The target is an Lrp/AsnC ligand binding domain-containing protein from Roseobacter, possibly a single domain of it: MTTCVFIQIRCTPGSTYRVAEEIALREIHSELYSTSGDFDLMMKVYIPQDADVGKYINDQLLDIKGIERSLTTMTFKVF

The starting binder is an antibody Fv: VH: QVQLKESGPGLVAPSQSLSITCTVSGFSLTRYPVNWVRQPPEKGLEWLGMILKSGRTYYNSALKSRLSITKDNSKSQVFLKMNSLQTDDTARYYCAMRQHSSGKDYWGQGTLVTVSA VL: NIMMTQSPSSLAVSAGEKVTMSCKSSQSLLPPGGDDNFLAWYQQKPGQSPKLLIYWGSDRASGVPDRFTGSGSGTDFTLTINSVQTEDLAVYYCHQFRLISTFGGGTKLEIK

Predicted starting complex, target first:
């Protein structure tokens, strides 16, 4: 059973499309959206079974230039 | 250290199929796409296609009917197959990995394939 | 495929001179509502693999000297070398990278 998380991404000004393109080419997301508010992108990500969630996410995003910060929301139950 | 290295047959007869292997190291095919590009002698670069981590592929539309890109993640290898070779398919064939957001770019040295009777 | 047309096909200049070369695309490389052009420039020196110089229209890749400047937007792009050095002898290719990627035909730069 893979874990589902939601990740909001704040991009450096002018870099949102660059970051979204890299995420898409690496197929990090299952869903990816541009959003309003304090963050520029929202994505749904499935974490491999038995992976360290924090390490997996950090490894996926570490070398993508243009990310100022990210916020990961853990999930516990699907309704 | 990221490296890519192409290995191909050297000489191929017309109408036959080409198979080239790109062996990668320093990165995982389960995370990054790989591109194929060719360059005929003394001519320009031509993008052939790419393969994503899921195995999804995109091809140059002019060559799509003759191209197949596959991979073996456990062997760190990407494969290019091209059918129905003609003499104008003579070129140096490269594999490459590019990180668009960071401006990093990695190319193999290329392998020369000559199509000649 | 998006067609990429480069001009001139070749040019020769003296070291220290300024060089410009043109790249035109058959479709806009600036997505509606976006700020970034899907355009790169590559340098290929004799006997070498291509090397990325400029990405996203105007950003210099790591280690690329300040004399290389990418400019333009939409369908018209320019690579400028403000003071050509002898090591700049190469063919320069523009490259669009919207999924189905395309290279231009190249501009050969020679140093007198």
């Amino acid at each position: 059973m893979t874990t589902c998380v939601f990740i909001q991404i704040r991009c450096t000004p002018g870099s949102t499309y660059r970051v979204a393109e890299e995420i898409a080419l690496r197929e990090i997301h299952s869903e990816l959206y541009s959003t309003s508010g304090d963050f520029d992108l929202m994505m749904k990500v499935y974490i491999p079974q038995d992976a360290d969630v924090g390490k997996y996410i950090n490894d996926q995003l570490l070398d993508i230039k243009g990310i100022e910060r990210s916020l990961t929301t853990m999930t516990f139950k699907v309704f | 250290q990221v490296q890519l290295k192409e290995s191909g047959p050297g000489l191929v007869a017309p109408s036959q199929s080409l198979s080239i292997t790109c062996t990668v190291s320093g990165f995982s095919l389960t995370r990054y796409p790989v591109n194929w590009v060719r360059q005929p002698p003394e001519k320009g670069l031509e993008w052939l296609g790419m393969i994503l981590k899921s195995g999804r592929t995109y091809y140059n539309s002019a060559l799509k009917s003759r191209l197949s890109i596959t991979k073996d993640n456990s062997k760190s290898q990407v494969f290019l197959k091209m059918n129905s070779l003609q003499t104008d398919d003579t070129a140096r064939y490269y594999c490459a990995m590019r990180q668009h957001s960071s401006g990093k770019d990695y190319w193999g040295q290329g392998t020369l394939v000559t199509v000649s009777a | 495929n998006i067609m990429m047309t480069q001009s001139p096909s070749s040019l020769a200049v003296s070291a220290g001179e300024k060089v410009t070369m043109s790249c035109k695309s058959s479709q806009s490389l600036l997505p509606p509502g976006g700020d970034d052009n899907f355009l790169a420039w590559y340098q290929q020196k004799p006997g070498q693999s291509p090397k990325l110089l400029i990405y996203w229209g105007s950003d210099r890749a790591s280690g690329v000297p300040d004399r290389f400047t990418g400019s333009g937007s939409g369908t018209d792009f320019t690579l400028t070398i403000n003071s050509v050095q002898t090591e700049d002898l190469a063919v320069y290719y523009c490259h669009q990278f919207r999924l189905i990627s395309t290279f231009g035909g190249g501009t050969k730069l020679e140093i007198k």

The site is largely helical and rich in charge. One stretch of the target presents Y17, R18, E21, E22, L25 and R26, followed by E27 in a loop. Another contributes helical D59 and the loop residues D63 and K65. In the starting complex, CDR-H1 meets target R26, D59 and D63, CDR-H2 gathers around E27, and CDR-H3 reaches E22, L25 and K65. Light-chain D36 and D59 form salt bridges with target R18, while light-chain F38 and W56 lie against target E21.

All structures and binding outcomes described here are computed rather than measured. Residues are numbered sequentially along each chain, without an antibody numbering scheme. Each candidate is made from, and compared with, the best design so far, called the parent.

## Candidate 1: heavy-chain positions 33 and 53

Heavy-chain P33->I + K53->P is predicted to bind far worse than the starting design. In the parent, P33 of CDR-H1 only grazes target L25. K53 of CDR-H2 is much more involved: it lies along target R26 and E27, hydrogen-bonds to their backbone, and bonds to E27 through its own backbone.

The candidate cannot be placed reliably on the target. Proline has neither lysine's amino group nor a backbone NH, which makes position 53 a plausible cause, but the mutations are not tested separately.

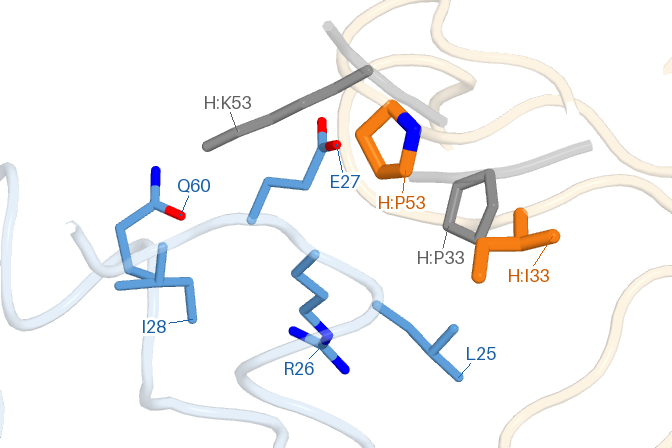
Heavy-chain P33->I + K53->P, with old side chains in gray, new ones in orange, and target L25, R26, E27, I28 and Q60 in blue. Only one of the repeated predictions is pictured each time, with dashes for its possible hydrogen bonds; the description keeps to bonds found in a majority of the models.

## Candidate 2: heavy-chain position 31

With heavy-chain R31->K, predicted affinity increases. The CDR-H1 arginine rests against target D59 and hydrogen-bonds to its backbone. Lysine keeps that bond and adds a salt bridge to target D63, although it comes close to the like charge of target R26. Elsewhere, heavy-chain S102 meets target K65, and the backbone of light-chain G33 bonds to target Y17.

The new ion pair probably outweighs the nearby repulsion. This candidate becomes the parent, and K31 is carried forward.

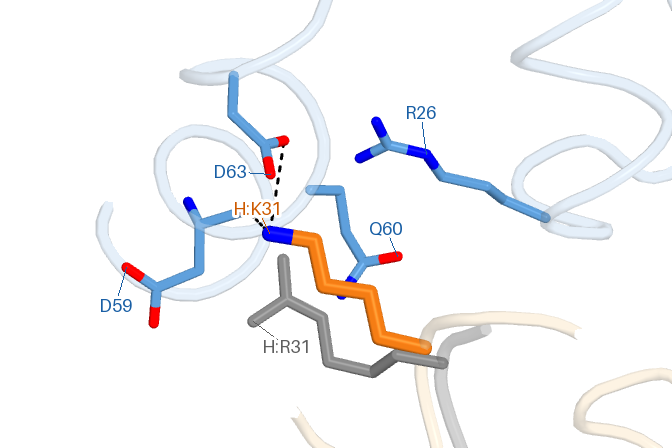
Heavy-chain R31->K beside target R26, D59, Q60 and D63.

## Candidate 3: heavy-chain position 100

Heavy-chain H100->A lowers predicted affinity. In the parent, this CDR-H3 histidine hydrogen-bonds to target E21, fits against E21 and L25, and bonds through its backbone to E22. Alanine retains only a glancing contact with E22, and CDR-L1 rearranges its contacts with target Y17. A methyl group apparently cannot replace a ring that offers both a polar partner and a flat packing surface.

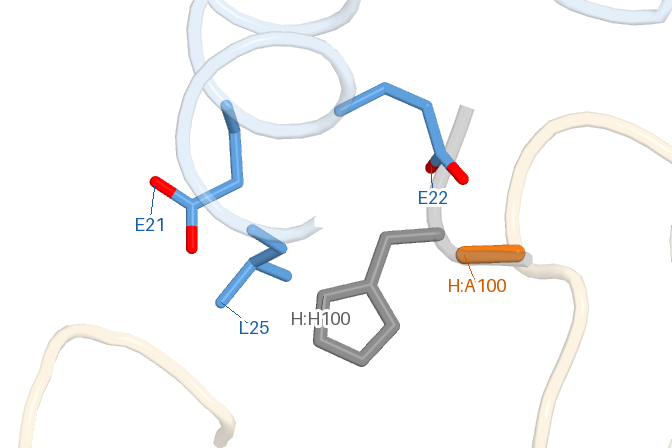
Heavy-chain H100->A with target E21, E22 and L25.

## Candidate 4: heavy-chain 32 and light-chain 55

The pair heavy-chain Y32->L + light-chain Y55->F is predicted to bind worse. Y32 in CDR-H1 leans against target R26 and hydrogen-bonds to target D63, whereas leucine keeps only the R26 contact. Framework residue Y55 brushes target R18 and K65, and phenylalanine there makes no lasting contact. Heavy-chain P33 gains contact with target L25.

The lost bond to D63 is the most evident cost, though either mutation could contribute.

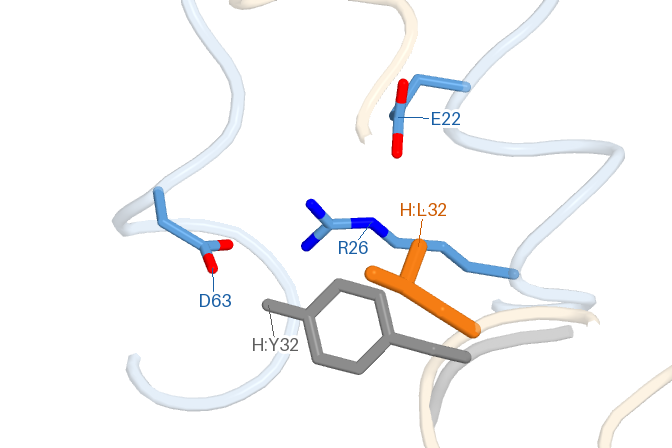
Heavy-chain Y32->L near target E22, R26 and D63.

## Candidate 5: heavy-chain positions 31 and 100

Predicted affinity decreases sharply with heavy-chain K31->R + H100->R. Arginine at 31 touches target D59 but lacks lysine's hydrogen bond and its salt bridge to D63. Arginine at 100 gives up target E21 and E22 and scarcely reaches L25. Neighbouring heavy-chain S101 trades its bonds to target E22 and K65 for contacts with D63 and I64, while heavy-chain S102 loses K65.

Reversing the mutation of candidate 2 probably explains part of the loss, and the rearranged CDR-H3 contacts may add to it. Arginine forms no salt bridge at 100 despite the nearby glutamates, suggesting that opposite charges also need suitable geometry.

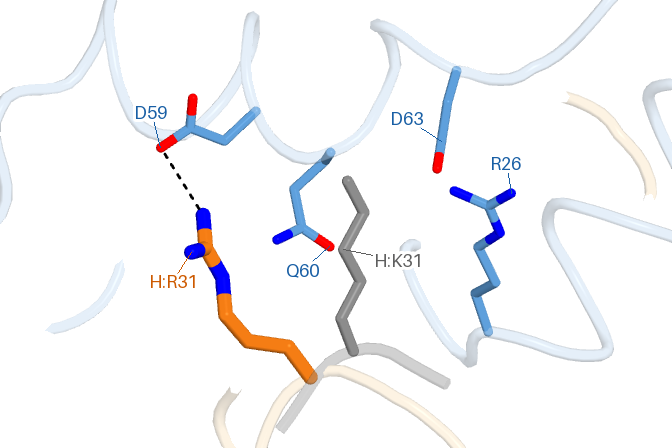
Heavy-chain K31->R with target R26, D59, Q60 and D63.

## Candidate 6: heavy-chain position 33

Heavy-chain P33->L is predicted to bind worse than the parent. Leucine settles against target L25, which proline only skims, and CDR-L1 gains contacts with target G14 and Y17. However, heavy-chain H100 loses its packing with target E21 and L25 and its backbone bond to E22. The larger side chain seems to gain its contact at the expense of a more useful neighbour.

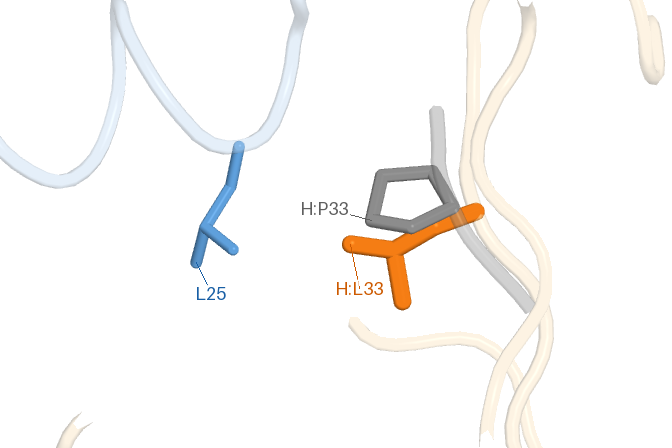
Heavy-chain P33->L next to target L25.

## Candidate 7: heavy-chain position 32

Heavy-chain Y32->A brings a large decrease in predicted affinity. Alanine holds neither target R26 nor D63. The adjacent heavy-chain K31 also loses its bond to target D59 and its salt bridge to D63, and new contacts elsewhere with target L25 and Y17 do not compensate.

Leucine at 32 leaves the K31 contacts intact in candidate 4, so bulk here may help position CDR-H1, with tyrosine's hydroxyl adding a specific bond.

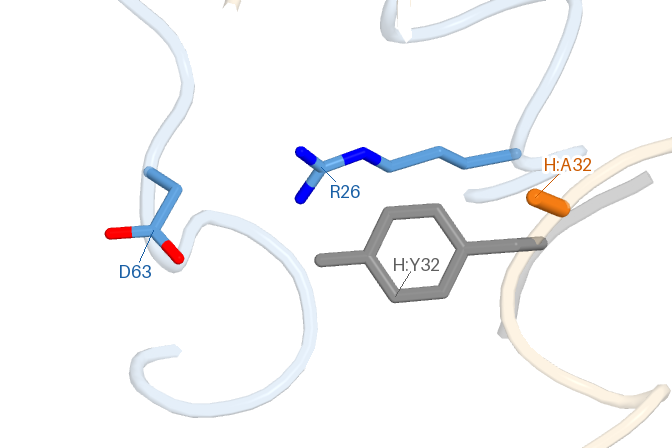
Heavy-chain Y32->A beside target R26 and D63.

## Candidate 8: heavy-chain 101 and light-chain 59

With heavy-chain S101->D + light-chain D59->R, the antibody is predicted to bind much worse. In the parent, S101 sits against target E22, bonds to it through its own backbone, and also bonds to the backbone of target K65. Light-chain D59, in CDR-L2, pairs with target R18.

No dependable complex emerges. In the parent's geometry, each mutation would bring like charges together, aspartate beside E22 and arginine beside R18, so either or both could be responsible.

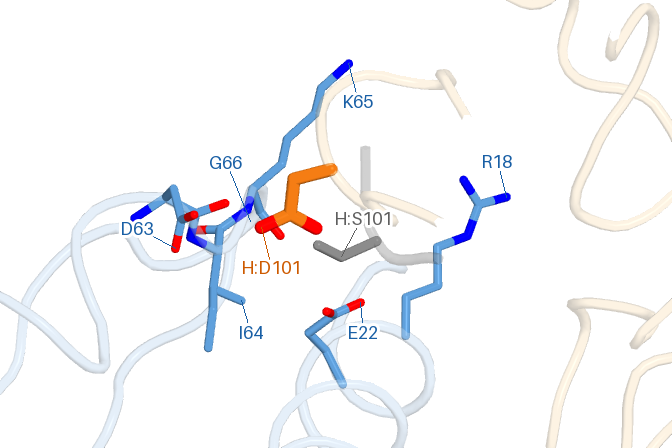
Heavy-chain S101->D, laid onto the parent's pose, with target R18, E22, D63 and K65 among the residues drawn.

## Candidate 9: heavy-chain position 52

Predicted affinity falls steeply for heavy-chain L52->N. The CDR-H2 leucine lies against target E27, and with asparagine the binding orientation becomes uncertain. Glutamate has a hydrocarbon stem as well as a charged tip, and a short polar amide may cover that stem less well than leucine does.

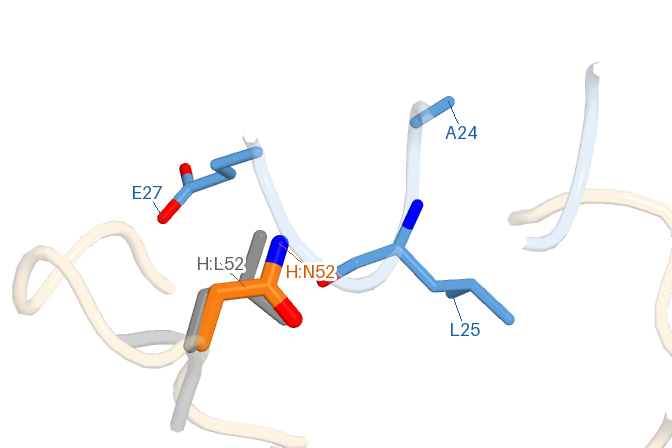
Heavy-chain L52->N with target A24, L25 and E27.

## Candidate 10: heavy-chain position 53

Heavy-chain K53->Q is predicted to bind far worse. Lysine engages the backbone of target R26 and E27 where the helix gives way to a loop, while the glutamine candidate yields no trustworthy placement. Carbonyl groups exposed at the end of a helix suit a positive amino group, and the shorter, neutral glutamine may be a poor substitute.

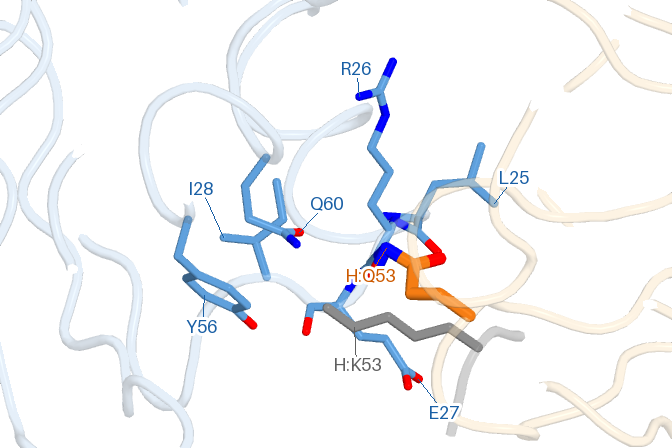
Heavy-chain K53->Q amid target L25, R26, E27, I28, Y56 and Q60.

## Candidate 11: heavy-chain positions 52 and 99

Heavy-chain L52->K + Q99->L leaves predicted affinity about unchanged. Lysine preserves the contact with target E27 and also reaches L25. At 99 in CDR-H3, glutamine and leucine alike remain on the fringe of target E22, R26 and D63.

Lysine makes no salt bridge with E27, so its long hydrocarbon segment may simply stand in for leucine, although offsetting effects of the two mutations cannot be excluded. Neither is carried forward.

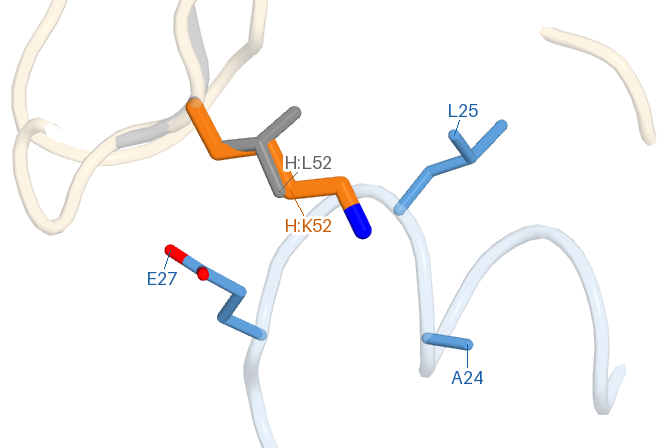
Heavy-chain L52->K near target A24, L25 and E27.

## Candidate 12: heavy-chain 53 and light-chain 34

For heavy-chain K53->I + light-chain G34->S, predicted affinity decreases greatly. G34 in CDR-L1 has only a marginal contact with target Y17 in the parent, and isoleucine cannot reproduce lysine's side-chain bonds to target R26 and E27. The new complex is too uncertain to interpret. Candidate 10 suggests that losing the lysine could suffice, leaving the effect of the serine unknown.

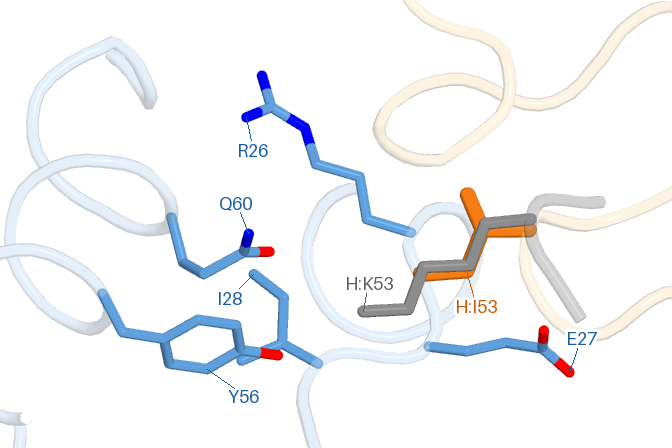
Heavy-chain K53->I with target R26, E27, I28, Y56 and Q60.

## Candidate 13: heavy-chain position 101

Heavy-chain S101->F is predicted to bind much worse. Phenylalanine still touches target E22 but loses serine's hydrogen bonds to E22 and K65. Heavy-chain H100 also loses its packing with target E21 and L25 and its backbone bond to E22. The ring is probably too bulky for the close approach that CDR-H3 makes with serine.

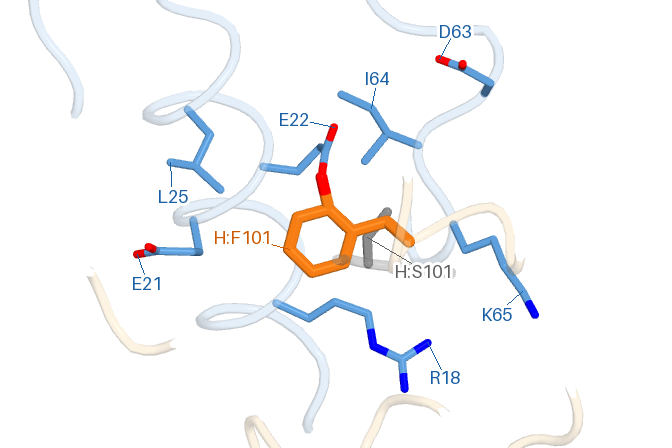
Heavy-chain S101->F among target R18, E21, E22, L25, D63, I64 and K65.

## Candidate 14: light-chain positions 31 and 33

Light-chain P31->T + G33->D produces a large increase in predicted affinity. In the parent's CDR-L1, P31 has no persistent target contact and G33 makes a backbone hydrogen bond to target Y17. That bond gives way to broader packing, as light-chain T31, P32, D33 and F38 all close against Y17. Heavy-chain S101 also gains a hydrogen bond to target E22.

Fuller coverage of the tyrosine's broad ring plausibly explains the gain, which cannot be assigned to either mutation alone. Both are carried forward in the new parent.

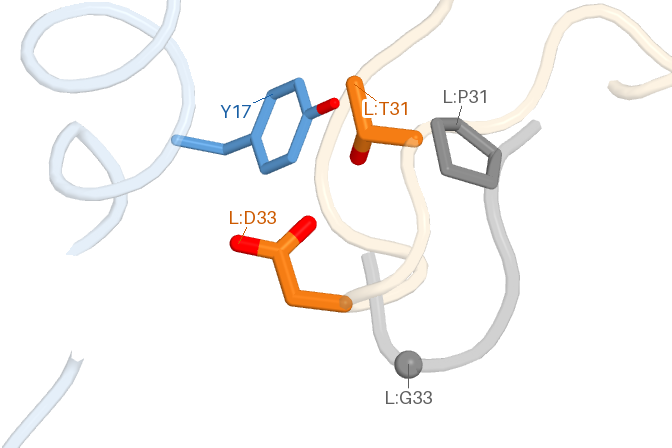
Light-chain P31->T + G33->D beside target Y17.

## Candidate 15: heavy-chain position 52

Heavy-chain L52->E is predicted to bind far worse than the new parent. Leucine's contact is with target E27, so glutamate would set one negative charge beside another. Repulsion is a reasonable inference, though the candidate has no well-defined bound arrangement to confirm it. Leucine stays.

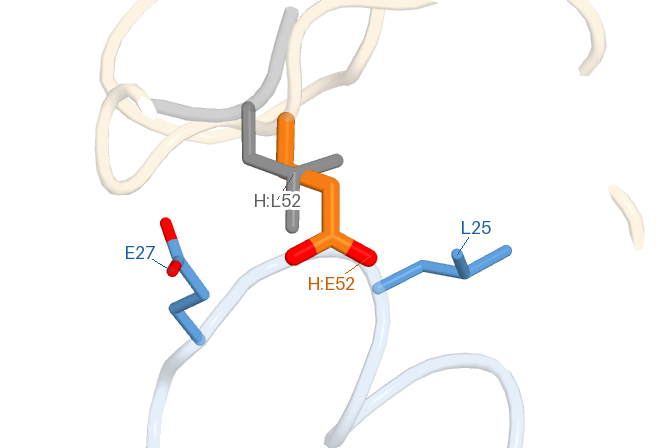
Heavy-chain L52->E, laid onto the parent's pose, with target L25 and E27.

## The resulting design

The best design overall is candidate 14, which combines heavy-chain R31->K with light-chain P31->T + G33->D. It is predicted to bind far better than the start, and its interface is modelled with confidence.

Its sequence is: VH: QVQLKESGPGLVAPSQSLSITCTVSGFSLTKYPVNWVRQPPEKGLEWLGMILKSGRTYYNSALKSRLSITKDNSKSQVFLKMNSLQTDDTARYYCAMRQHSSGKDYWGQGTLVTVSA VL: NIMMTQSPSSLAVSAGEKVTMSCKSSQSLLTPDGDDNFLAWYQQKPGQSPKLLIYWGSDRASGVPDRFTGSGSGTDFTLTINSVQTEDLAVYYCHQFRLISTFGGGTKLEIK

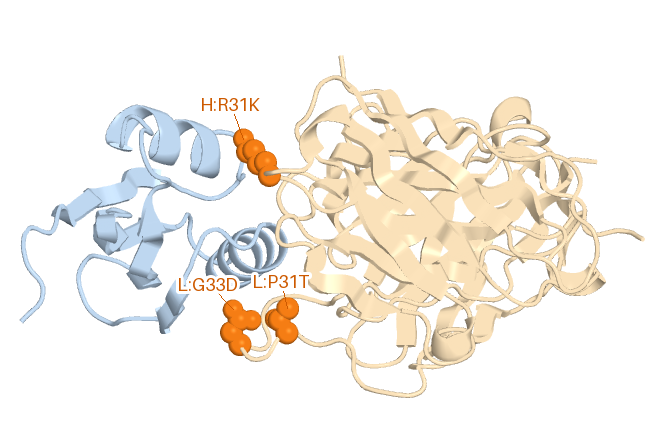
The whole final complex, with the target in pale blue, the binder in pale orange and the side chains that differ from the start as orange spheres.

## What the target wants

On the heavy chain, the predictions favor lysine at 31 to pair with target D63, and tyrosine at 32 to span target R26 and D63. Around target E27, they favor a substantial hydrocarbon segment at 52, as in leucine or perhaps lysine, and lysine at 53 to bond with the target's backbone. Histidine at 100 and a small, neutral serine at 101 suit the surface formed by target E21, E22, L25 and K65.

On the light chain, they favor a CDR-L1 that gathers around target Y17, as it does with T31 and D33 together. The best model also retains light-chain D36 and D59 opposite target R18, and the aromatic F38 and W56 against the helix, though none of these is tested alone.

The predictions argue against removing heavy-chain K53, trimming Y32 or H100 to alanine, putting a short polar or acidic residue at 52, and adding bulk at heavy-chain 33 or 101, where it disturbs H100. Like charges facing target E22 or R18 are also suspect. The favored changes add contacts while leaving the central heavy-chain interactions in place.